The target, a bacterial sulfurtransferase: MSDILKRIHSPASVRNDPNGNLFGAIPWSEHEAIERAAEIGITMNDNQWDIVLFVRDYYRGRGDEASAREVMKALGEEFAGDGGRKWLYQCFPGGPVNQASFIAGIPIPSGASDPSFGSRL

The starting nanobody (VHH): QVQLVESGGGVVQPGRSLRLSCAASGSGLKLKLMGWYRQAPGKQRELVASILVSGSSPNYADSVKGRFTISRDNSKNTMYLQMNSLKPEDTAVYYCYAYFTSISPSGQVILTQYWGQGTQVTVSS

Predicted complex (target, then binder):
């Protein structure tokens, strides 16, 4: 179940939320991340935490200007030693950018859901 | 318990450099990420830089790219922030932060964030 209110985001607030309350007034915490993961059937492990933390700090440093393709490229580069995109999809079968952003409390970036030929980002 | 100890702050003239360090310790916990936030008077905290323990691709705020470099010494669980070409706008309290994972009594992998007490950096002519 999700008690998370839908939020209206302000791009200017992304870098200024050290307590993890990115994109407006809705708070985020490690507990909130676990609740979000459970909503999509995920029990978090260490590898998934690495990906979620990377995504959160990526957006903290860049704001909400990144596209899903930019985020996926950054993830592939960061985690190349673990197997890159194949490993990322093993961690998040519903799309690494899509699922990690949801758990991270970040609006899913534009282009993360590409229905053209199956694979979500 | 977890301790984060910052050092290296100070007062410098514009154009000069400082190097901050942050030593992390915590028994029974797995360090996942370290980074720096800063807070200037009258402003909210903002991210400066971060790096995953297992990774090599640091994240930087646009305002510090090309001037600041974050690095880690894995043998000492110590993170450094090299701050070059300092500007008055860089004046702030700089906070080290870190994420650790642990296993709860129920067997869940949980994540916890920790903060240092901050070190003052002042850039003034």
């Amino acid at each position: 179940m999700s008690d998370i209110l839908k939020r209206i985001h302000s791009p200017a607030s992304v870098r200024n939320d050290p307590n993890g309350n990115l994109f407006g007034a809705i708070p985020w915490s490690e507990h909130e991340a676990i609740e979000r993961a459970a909503e999509i059937g995920i029990t978090m492990n260490d590898n998934q935490w690495d990906i979620v933390l990377f995504v959160r700090d990526y957006y903290r440093g860049r704001g909400d200007e990144a596209s899903a393709r930019e985020v996926m490229k950054a993830l592939g580069e960061e985690f190349a030693g673990d197997g890159g995109r194949k490993w990322l999809y093993q961690c998040f079968p519903g799309g690494p950018v899509n699922q990690a952003s949801f758990i991270a409390g970040i609006p899913i970036p534009s282009g993360a859901s590409d229905p053209s030929f199956g694979s979500r980002l | 318990q977890v301790q984060l100890v910052e050092s290296g702050g100070g007062v410098v003239q514009p154009g000069r450099s400082l190097r901050l360090s942050c030593a992390a310790s915590g028994s029974g916990l797995k360090l996942k990420l370290m980074g720096w936030y800063r807070q200037a008077p009258g402003k909210q905290r903002e991210l400066v830089a971060s790096i995953l323990v297992s990774g090599s691709s640091p994240n930087y705020a646009d305002s510090v790219k090309g001037r600041f470099t974050i690095s880690r010494d894995n043998s000492k669980n110590t993170m450094y922030l090299q701050m070059n070409s300092l500007k008055p706008e860089d004046t702030a309290v700089y906070y080290c932060y870190a994420y650790f994972t642990s296993i709860s009594p129920s067997g869940q992998v949980i994540l916890t964030q920790y903060w240092g007490q901050g070190t003052q950096v002042t850039v003034s002519s």

The site is mostly helical. Target Trp49, Leu53, Phe54 and Phe79 offer hydrophobic surface, surrounded by acidic Glu30, Asp46, Asp50, Asp57 and Glu78, with Arg60 to one side. Numbering runs sequentially along each chain, without an antibody scheme. All structures and binding outcomes here are computed, not measured. Each design is built on the best so far, the incumbent.

## Design 1

With Tyr97Glu + Val109Tyr in place, the target is predicted to be engaged better than by the starting nanobody. In CDR3, position 97 trades a hydrogen bond to target Asp57 for a salt bridge with Arg60. Tyr109 keeps the backbone hydrogen bond to target Trp49 and packs against Asn45 and Asp46. The charge pair may help, though neither swap is isolated. Both carry forward.

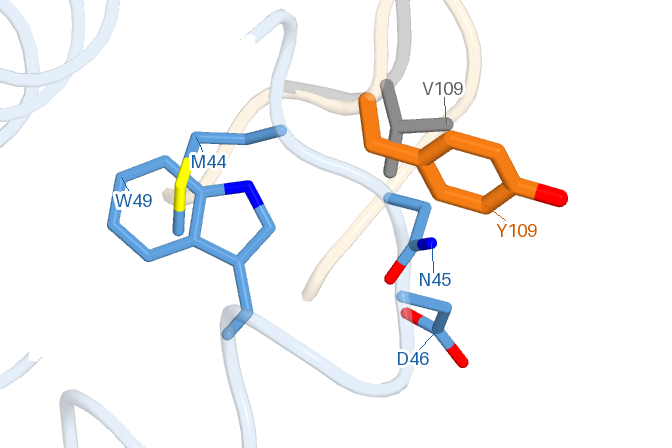
Val109Tyr beside target Asn45, Asp46 and Trp49, with the old side chain gray, the new one orange and target residues blue. These views use one predicted model apiece and draw its polar contacts as dashes; only those that persist from model to model count as bonds in the text.

## Design 2

The Gly55Tyr + Ile110Phe variant may well bind less tightly than the incumbent, by prediction. CDR2's Gly55 offers a backbone hydrogen bond to target Glu78, whereas Tyr55 lies against Asp50, Glu78 and Phe79 and hydrogen-bonds to Asp82. Position 110 only grazes the target either way. These richer contacts don't explain the decline.

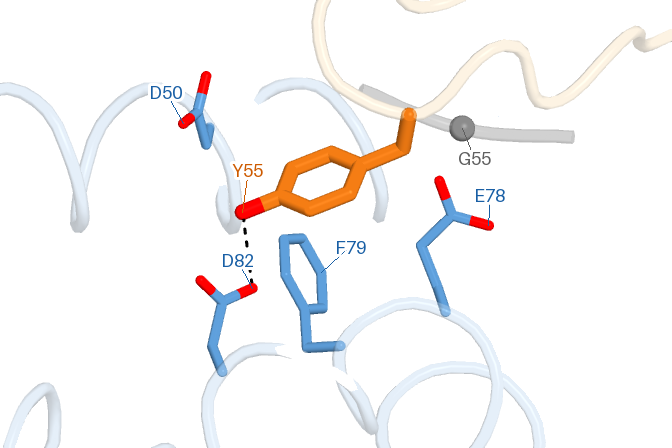
Gly55Tyr with target Asp50, Glu78, Phe79 and Asp82.

## Design 3

When it comes to Ser56Tyr + Leu111Ser, predicted binding gets worse. CDR3's Leu111 spans target Glu30, Trp49 and Leu53, but little serine reaches only Trp49. Binder Thr101 also loses its contacts with target Asp46 and Trp49. Since position 56 stays peripheral, I suspect the lost hydrophobic packing.

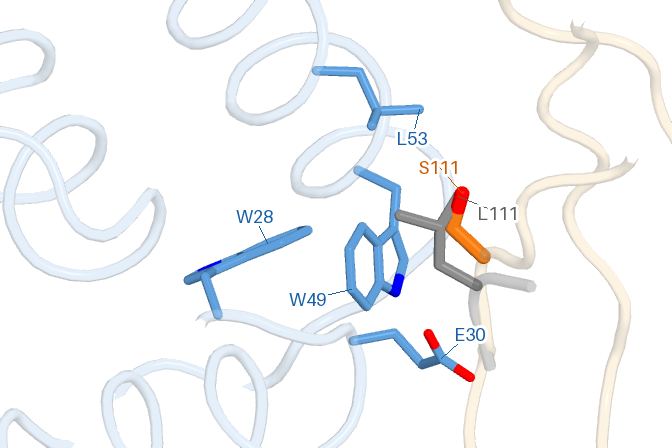
Leu111Ser with target Glu30, Trp49 and Leu53.

## Design 4

Judged against the incumbent, the Leu33Asp + Gly55Asn variant's modelled hold is far looser. No reliable pose emerges, so the new contacts are unknown. CDR1's Leu33 rests against target Asp57 in the incumbent, and a carboxylate there could be repelled. Losing glycine's flexibility at 55 might also contribute.

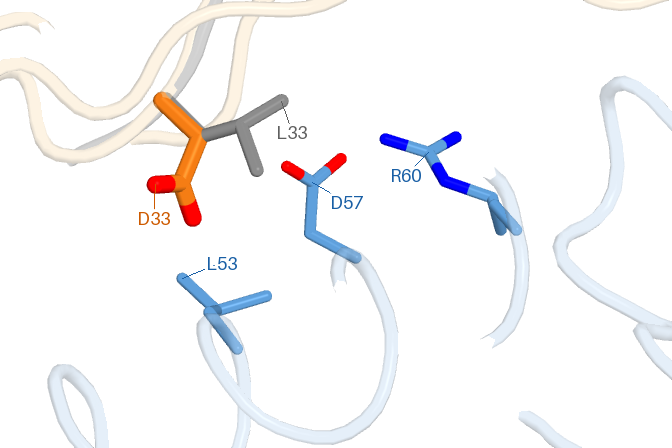
Leu33Asp, overlaid on the earlier design's pose, near target Leu53, Asp57 and Arg60.

## Design 5

With Leu52Trp + Leu111Arg, expected binding goes down. In CDR2, Trp52 keeps leucine's packing on target Leu53 and Phe54 and adds Asp57 and Glu78, while Arg111 retains only Trp49. The pose shifts, and binder Lys30 and Lys32 lose their salt bridges to target Asp46. Accommodating larger side chains may cost more than it gains.

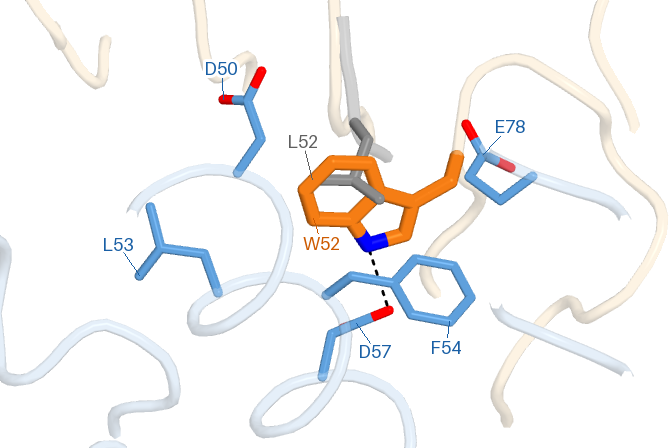
Leu52Trp with target Leu53, Phe54, Asp57 and Glu78.

## Design 6

With Leu52Arg + Tyr99Asp in place, the modelled target is engaged worse than by the incumbent. Arg52 forms a salt bridge with target Glu78 but leaves Leu53. CDR3's Asp99 still touches target Leu53, only now with a charge where an aromatic ring was. That plausibly suits a hydrophobic patch ringed by acids poorly.

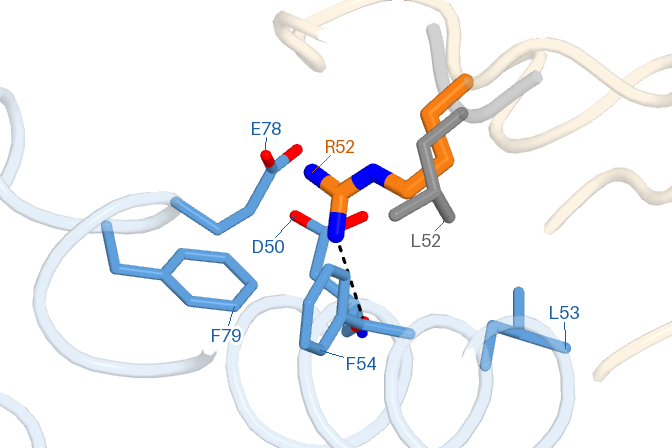
Leu52Arg with target Leu53, Phe54, Glu78 and Phe79.

## Design 7

The Ser56Asn + Glu97Tyr variant is predicted to bind less tightly than the incumbent. Restoring Tyr97 removes the salt bridge to target Arg60 and leaves just a glancing contact with Asp57. Binder framework residues Arg45 and Trp115 also come off target Pro18. Position 56 remains marginal, so this supports glutamate at 97 without proving the case.

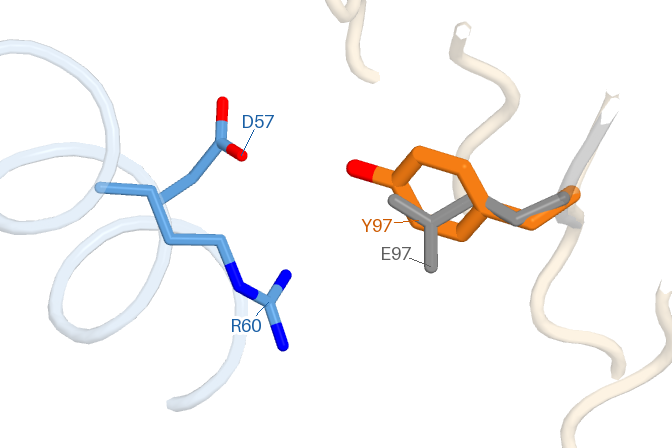
Glu97Tyr with target Asp57 and Arg60.

## Design 8

As for Ser50Tyr + Ser56Tyr, computed binding gets worse. CDR2's Tyr50 preserves serine's hydrogen bond to target Asp57 and adds packing on Phe23 and Arg60, while Tyr56 only brushes Glu78. However, the pose moves, and binder Tyr37 loses its hydrogen bond to target Arg60. The ring at 50 may be too bulky for the original arrangement.

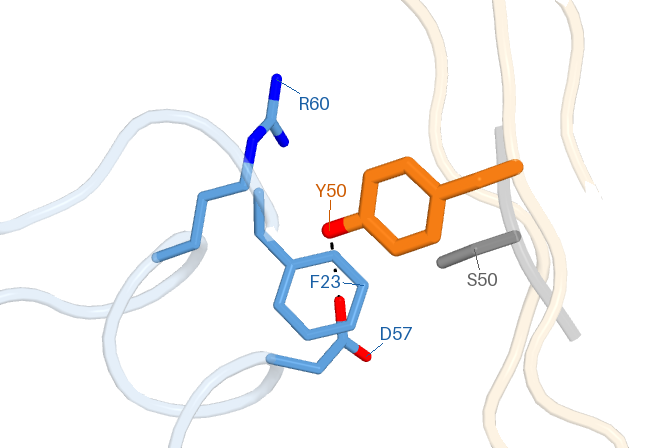
Ser50Tyr with target Phe23, Asp57 and Arg60.

## Design 9

Against the incumbent, the Ser57Gly + Tyr109Asn variant's predicted hold is looser. Asn109 keeps tyrosine's contacts and adds a hydrogen bond to target Asp46. In CDR2, Gly57 gives up serine's light touch on target Glu78, and CDR3's Gln113 loses its backbone bond to Glu30. With hydrogen bonds also gained elsewhere, the contacts offer no clear explanation.

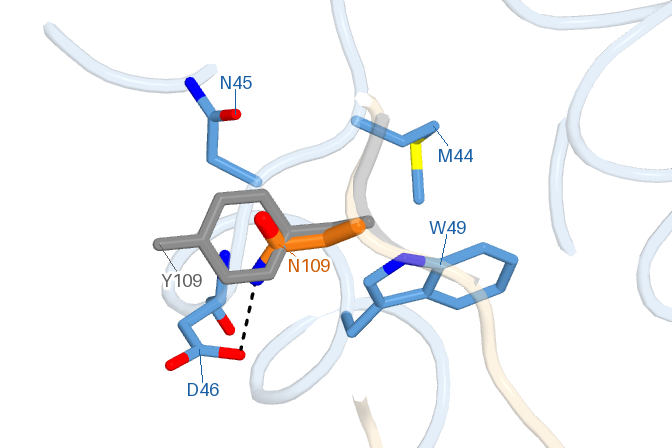
Tyr109Asn with target Asn45, Asp46 and Trp49.

## Design 10

With Lys32Arg + Gly55Thr, predicted binding goes up. CDR1's Arg32 keeps the salt bridges to target Asp46 and Asp50, and packs against Asp46 instead of Leu53. Thr55 replaces glycine's backbone bond to target Glu78 with a side-chain one and packs on Glu78 and Phe79. Binder Ser54 gains a hydrogen bond to target Asp50.

Threonine's hydroxyl and methyl seem well matched to an acid beside an aromatic ring, though the credit cannot be divided. This becomes the incumbent.

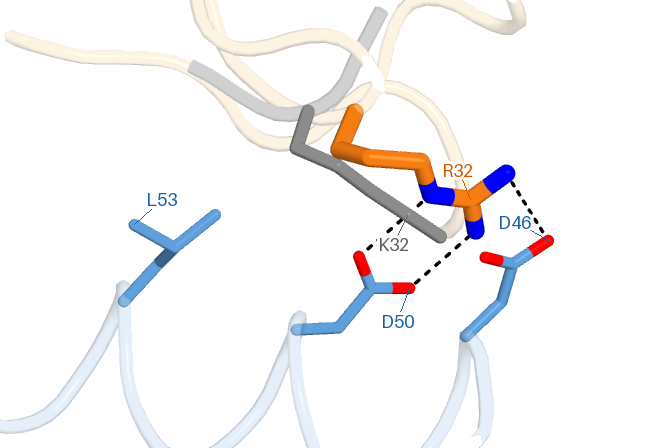
Lys32Arg with target Asp46, Asp50 and Leu53.

## Design 11

With Glu97Arg + Tyr99Val in place, the target is expected to be engaged far worse, and no dependable pose results. In this incumbent, Glu97 sits near the like-charged target Asp57, which makes arginine look attractive, but target Arg60 is nearby too. Repulsion there, or losing the Tyr99 ring over target Leu53, could be responsible.

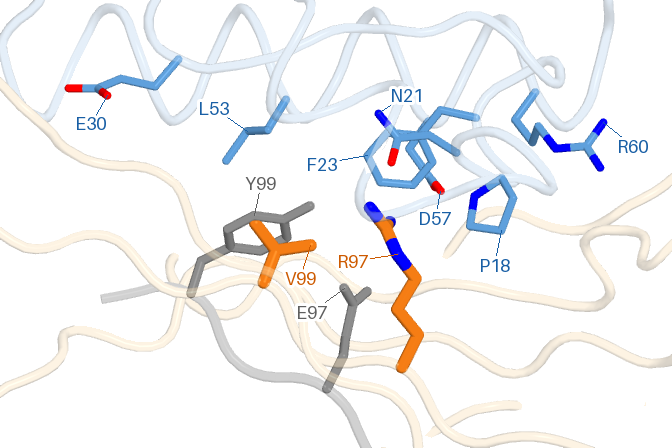
Glu97Arg + Tyr99Val near target Leu53, Asp57 and Arg60.

## Design 12

The Leu52Phe + Thr55Tyr variant may well bind less tightly than the incumbent, going by the model. Phe52 picks up target Leu53 but leaves Glu78 and Phe79. Tyr55 hydrogen-bonds to target Asp82 instead of Glu78, and binder Ser54 loses its bond to target Asp50. The added rings may disturb a loop that fits better with compact residues.

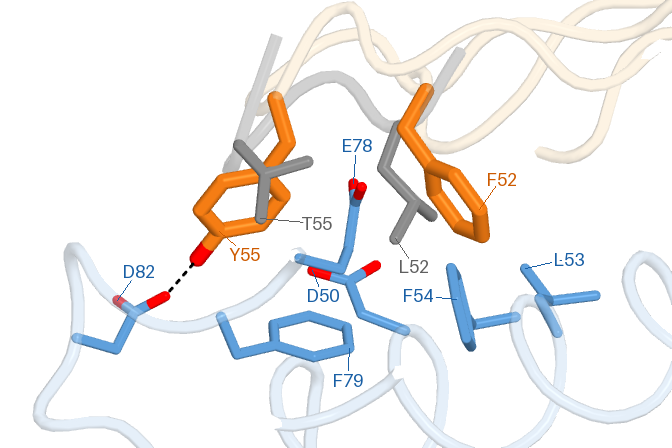
Leu52Phe + Thr55Tyr with target Asp50, Leu53, Phe54, Glu78, Phe79 and Asp82.

## Design 13

When it comes to Pro58Gly + Tyr109Thr, predicted binding gets better. Thr109 keeps the backbone bond to target Trp49 and the packing on Asn45, and now packs against Trp49 instead of Asp46. CDR2's position 58 has no persistent target contact before or after, but neighboring Asn59 settles against target Asp57. Glycine may let the loop relax, or the compact threonine may simply fit better. Both swaps are kept.

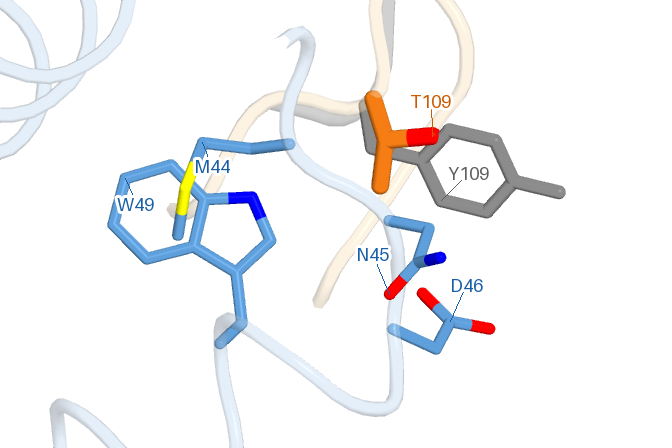
Tyr109Thr with target Asn45, Asp46 and Trp49.

## Design 14

Judged against the incumbent, the Thr101Asn + Leu111Arg variant's computed hold is far looser. CDR3's Asn101 still hydrogen-bonds to target Asp46 but loses threonine's packing on Trp49. Arg111 keeps leucine's partners and adds a salt bridge to target Asp50 and a hydrogen bond to the Trp49 backbone. The contacts alone don't explain so large a drop, although stripping water from polar groups beside Trp49 could be costly.

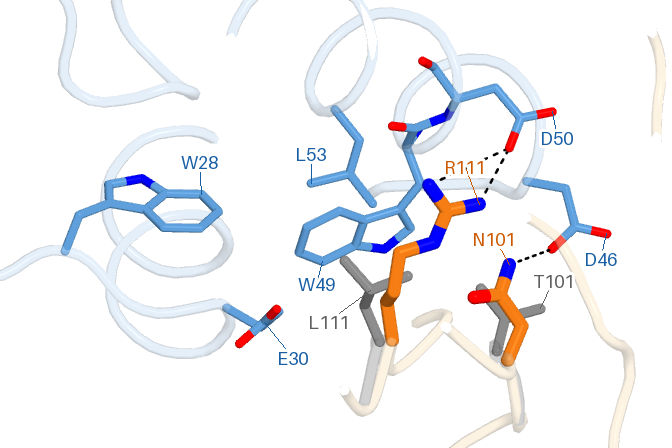
Thr101Asn + Leu111Arg with target Glu30, Asp46, Trp49, Asp50 and Leu53.

## Design 15

With Leu111His + Gln113His, expected binding goes down sharply, and the complex cannot be placed with confidence. Gln113 has no lasting target contact in the incumbent, whereas Leu111 covers target Glu30, Trp49 and Leu53. That makes the polar ring at 111 the likelier cause.

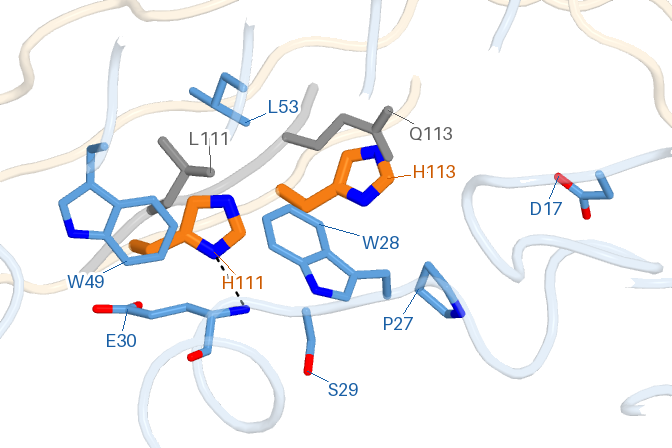
Leu111His + Gln113His near target Trp28, Glu30, Trp49 and Leu53.

## Design 16

With Ser54Pro + Leu111Met in place, the target is predicted to be engaged worse than by the incumbent. Pro54 touches target Asp50 but cannot donate serine's hydrogen bond. Met111 stays hydrophobic, yet reaches target Trp28 and leaves Leu53. Binder Asn59 also stops packing on target Asp57. Any of these losses could matter.

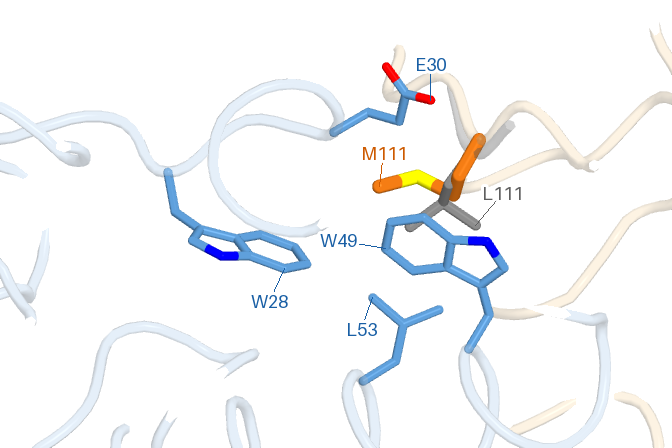
Leu111Met with target Trp28, Glu30, Trp49 and Leu53.

## What this target wants

Design 13 is the best overall, with a confidently modelled interface and predicted binding far better than the start. Its net changes are Lys32Arg + Gly55Thr + Pro58Gly + Tyr97Glu + Val109Thr.

Its sequence: QVQLVESGGGVVQPGRSLRLSCAASGSGLKLRLMGWYRQAPGKQRELVASILVSTSSGNYADSVKGRFTISRDNSKNTMYLQMNSLKPEDTAVYYCEAYFTSISPSGQTILTQYWGQGTQVTVSS

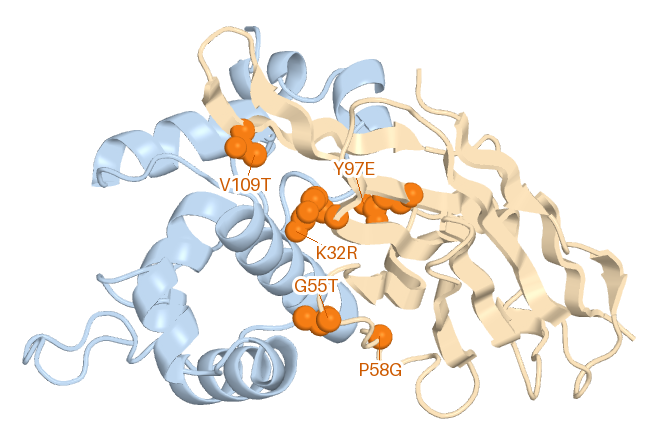
The final complex, with the target pale blue, the binder pale orange and side chains that differ from the start as orange spheres.

Since swaps always come in pairs, individual preferences are inferences. The predictions favor nonpolar cover over target Trp49 and Leu53, supplied by binder Leu33, Tyr99, Thr101, Thr109 and Leu111. Every design replacing Leu111 fares worse, as does every one replacing Leu52, which ends up against target Phe79. Position 109 keeps its backbone bond to target Trp49 with each side chain tried.

For the acidic rim, the predictions favor positive charge at binder Lys30 and Arg32, facing target Asp46 and Asp50. They also favor small hydroxyl residues: binder Ser50 for target Asp57, Ser54 for Asp50, Thr55 and Ser57 for Glu78, and Thr101 for Asp46. Binder Tyr37 and Leu47 cover target Arg60. The best design also has glycine at 58 and glutamate at 97, though the latter ends up near target Asp57 without its earlier salt bridge.

The things to avoid, on these predictions, are new aromatic rings in CDR2, acids at binder positions 33 and 99, and polar or charged replacements for Leu111, even when they add contacts.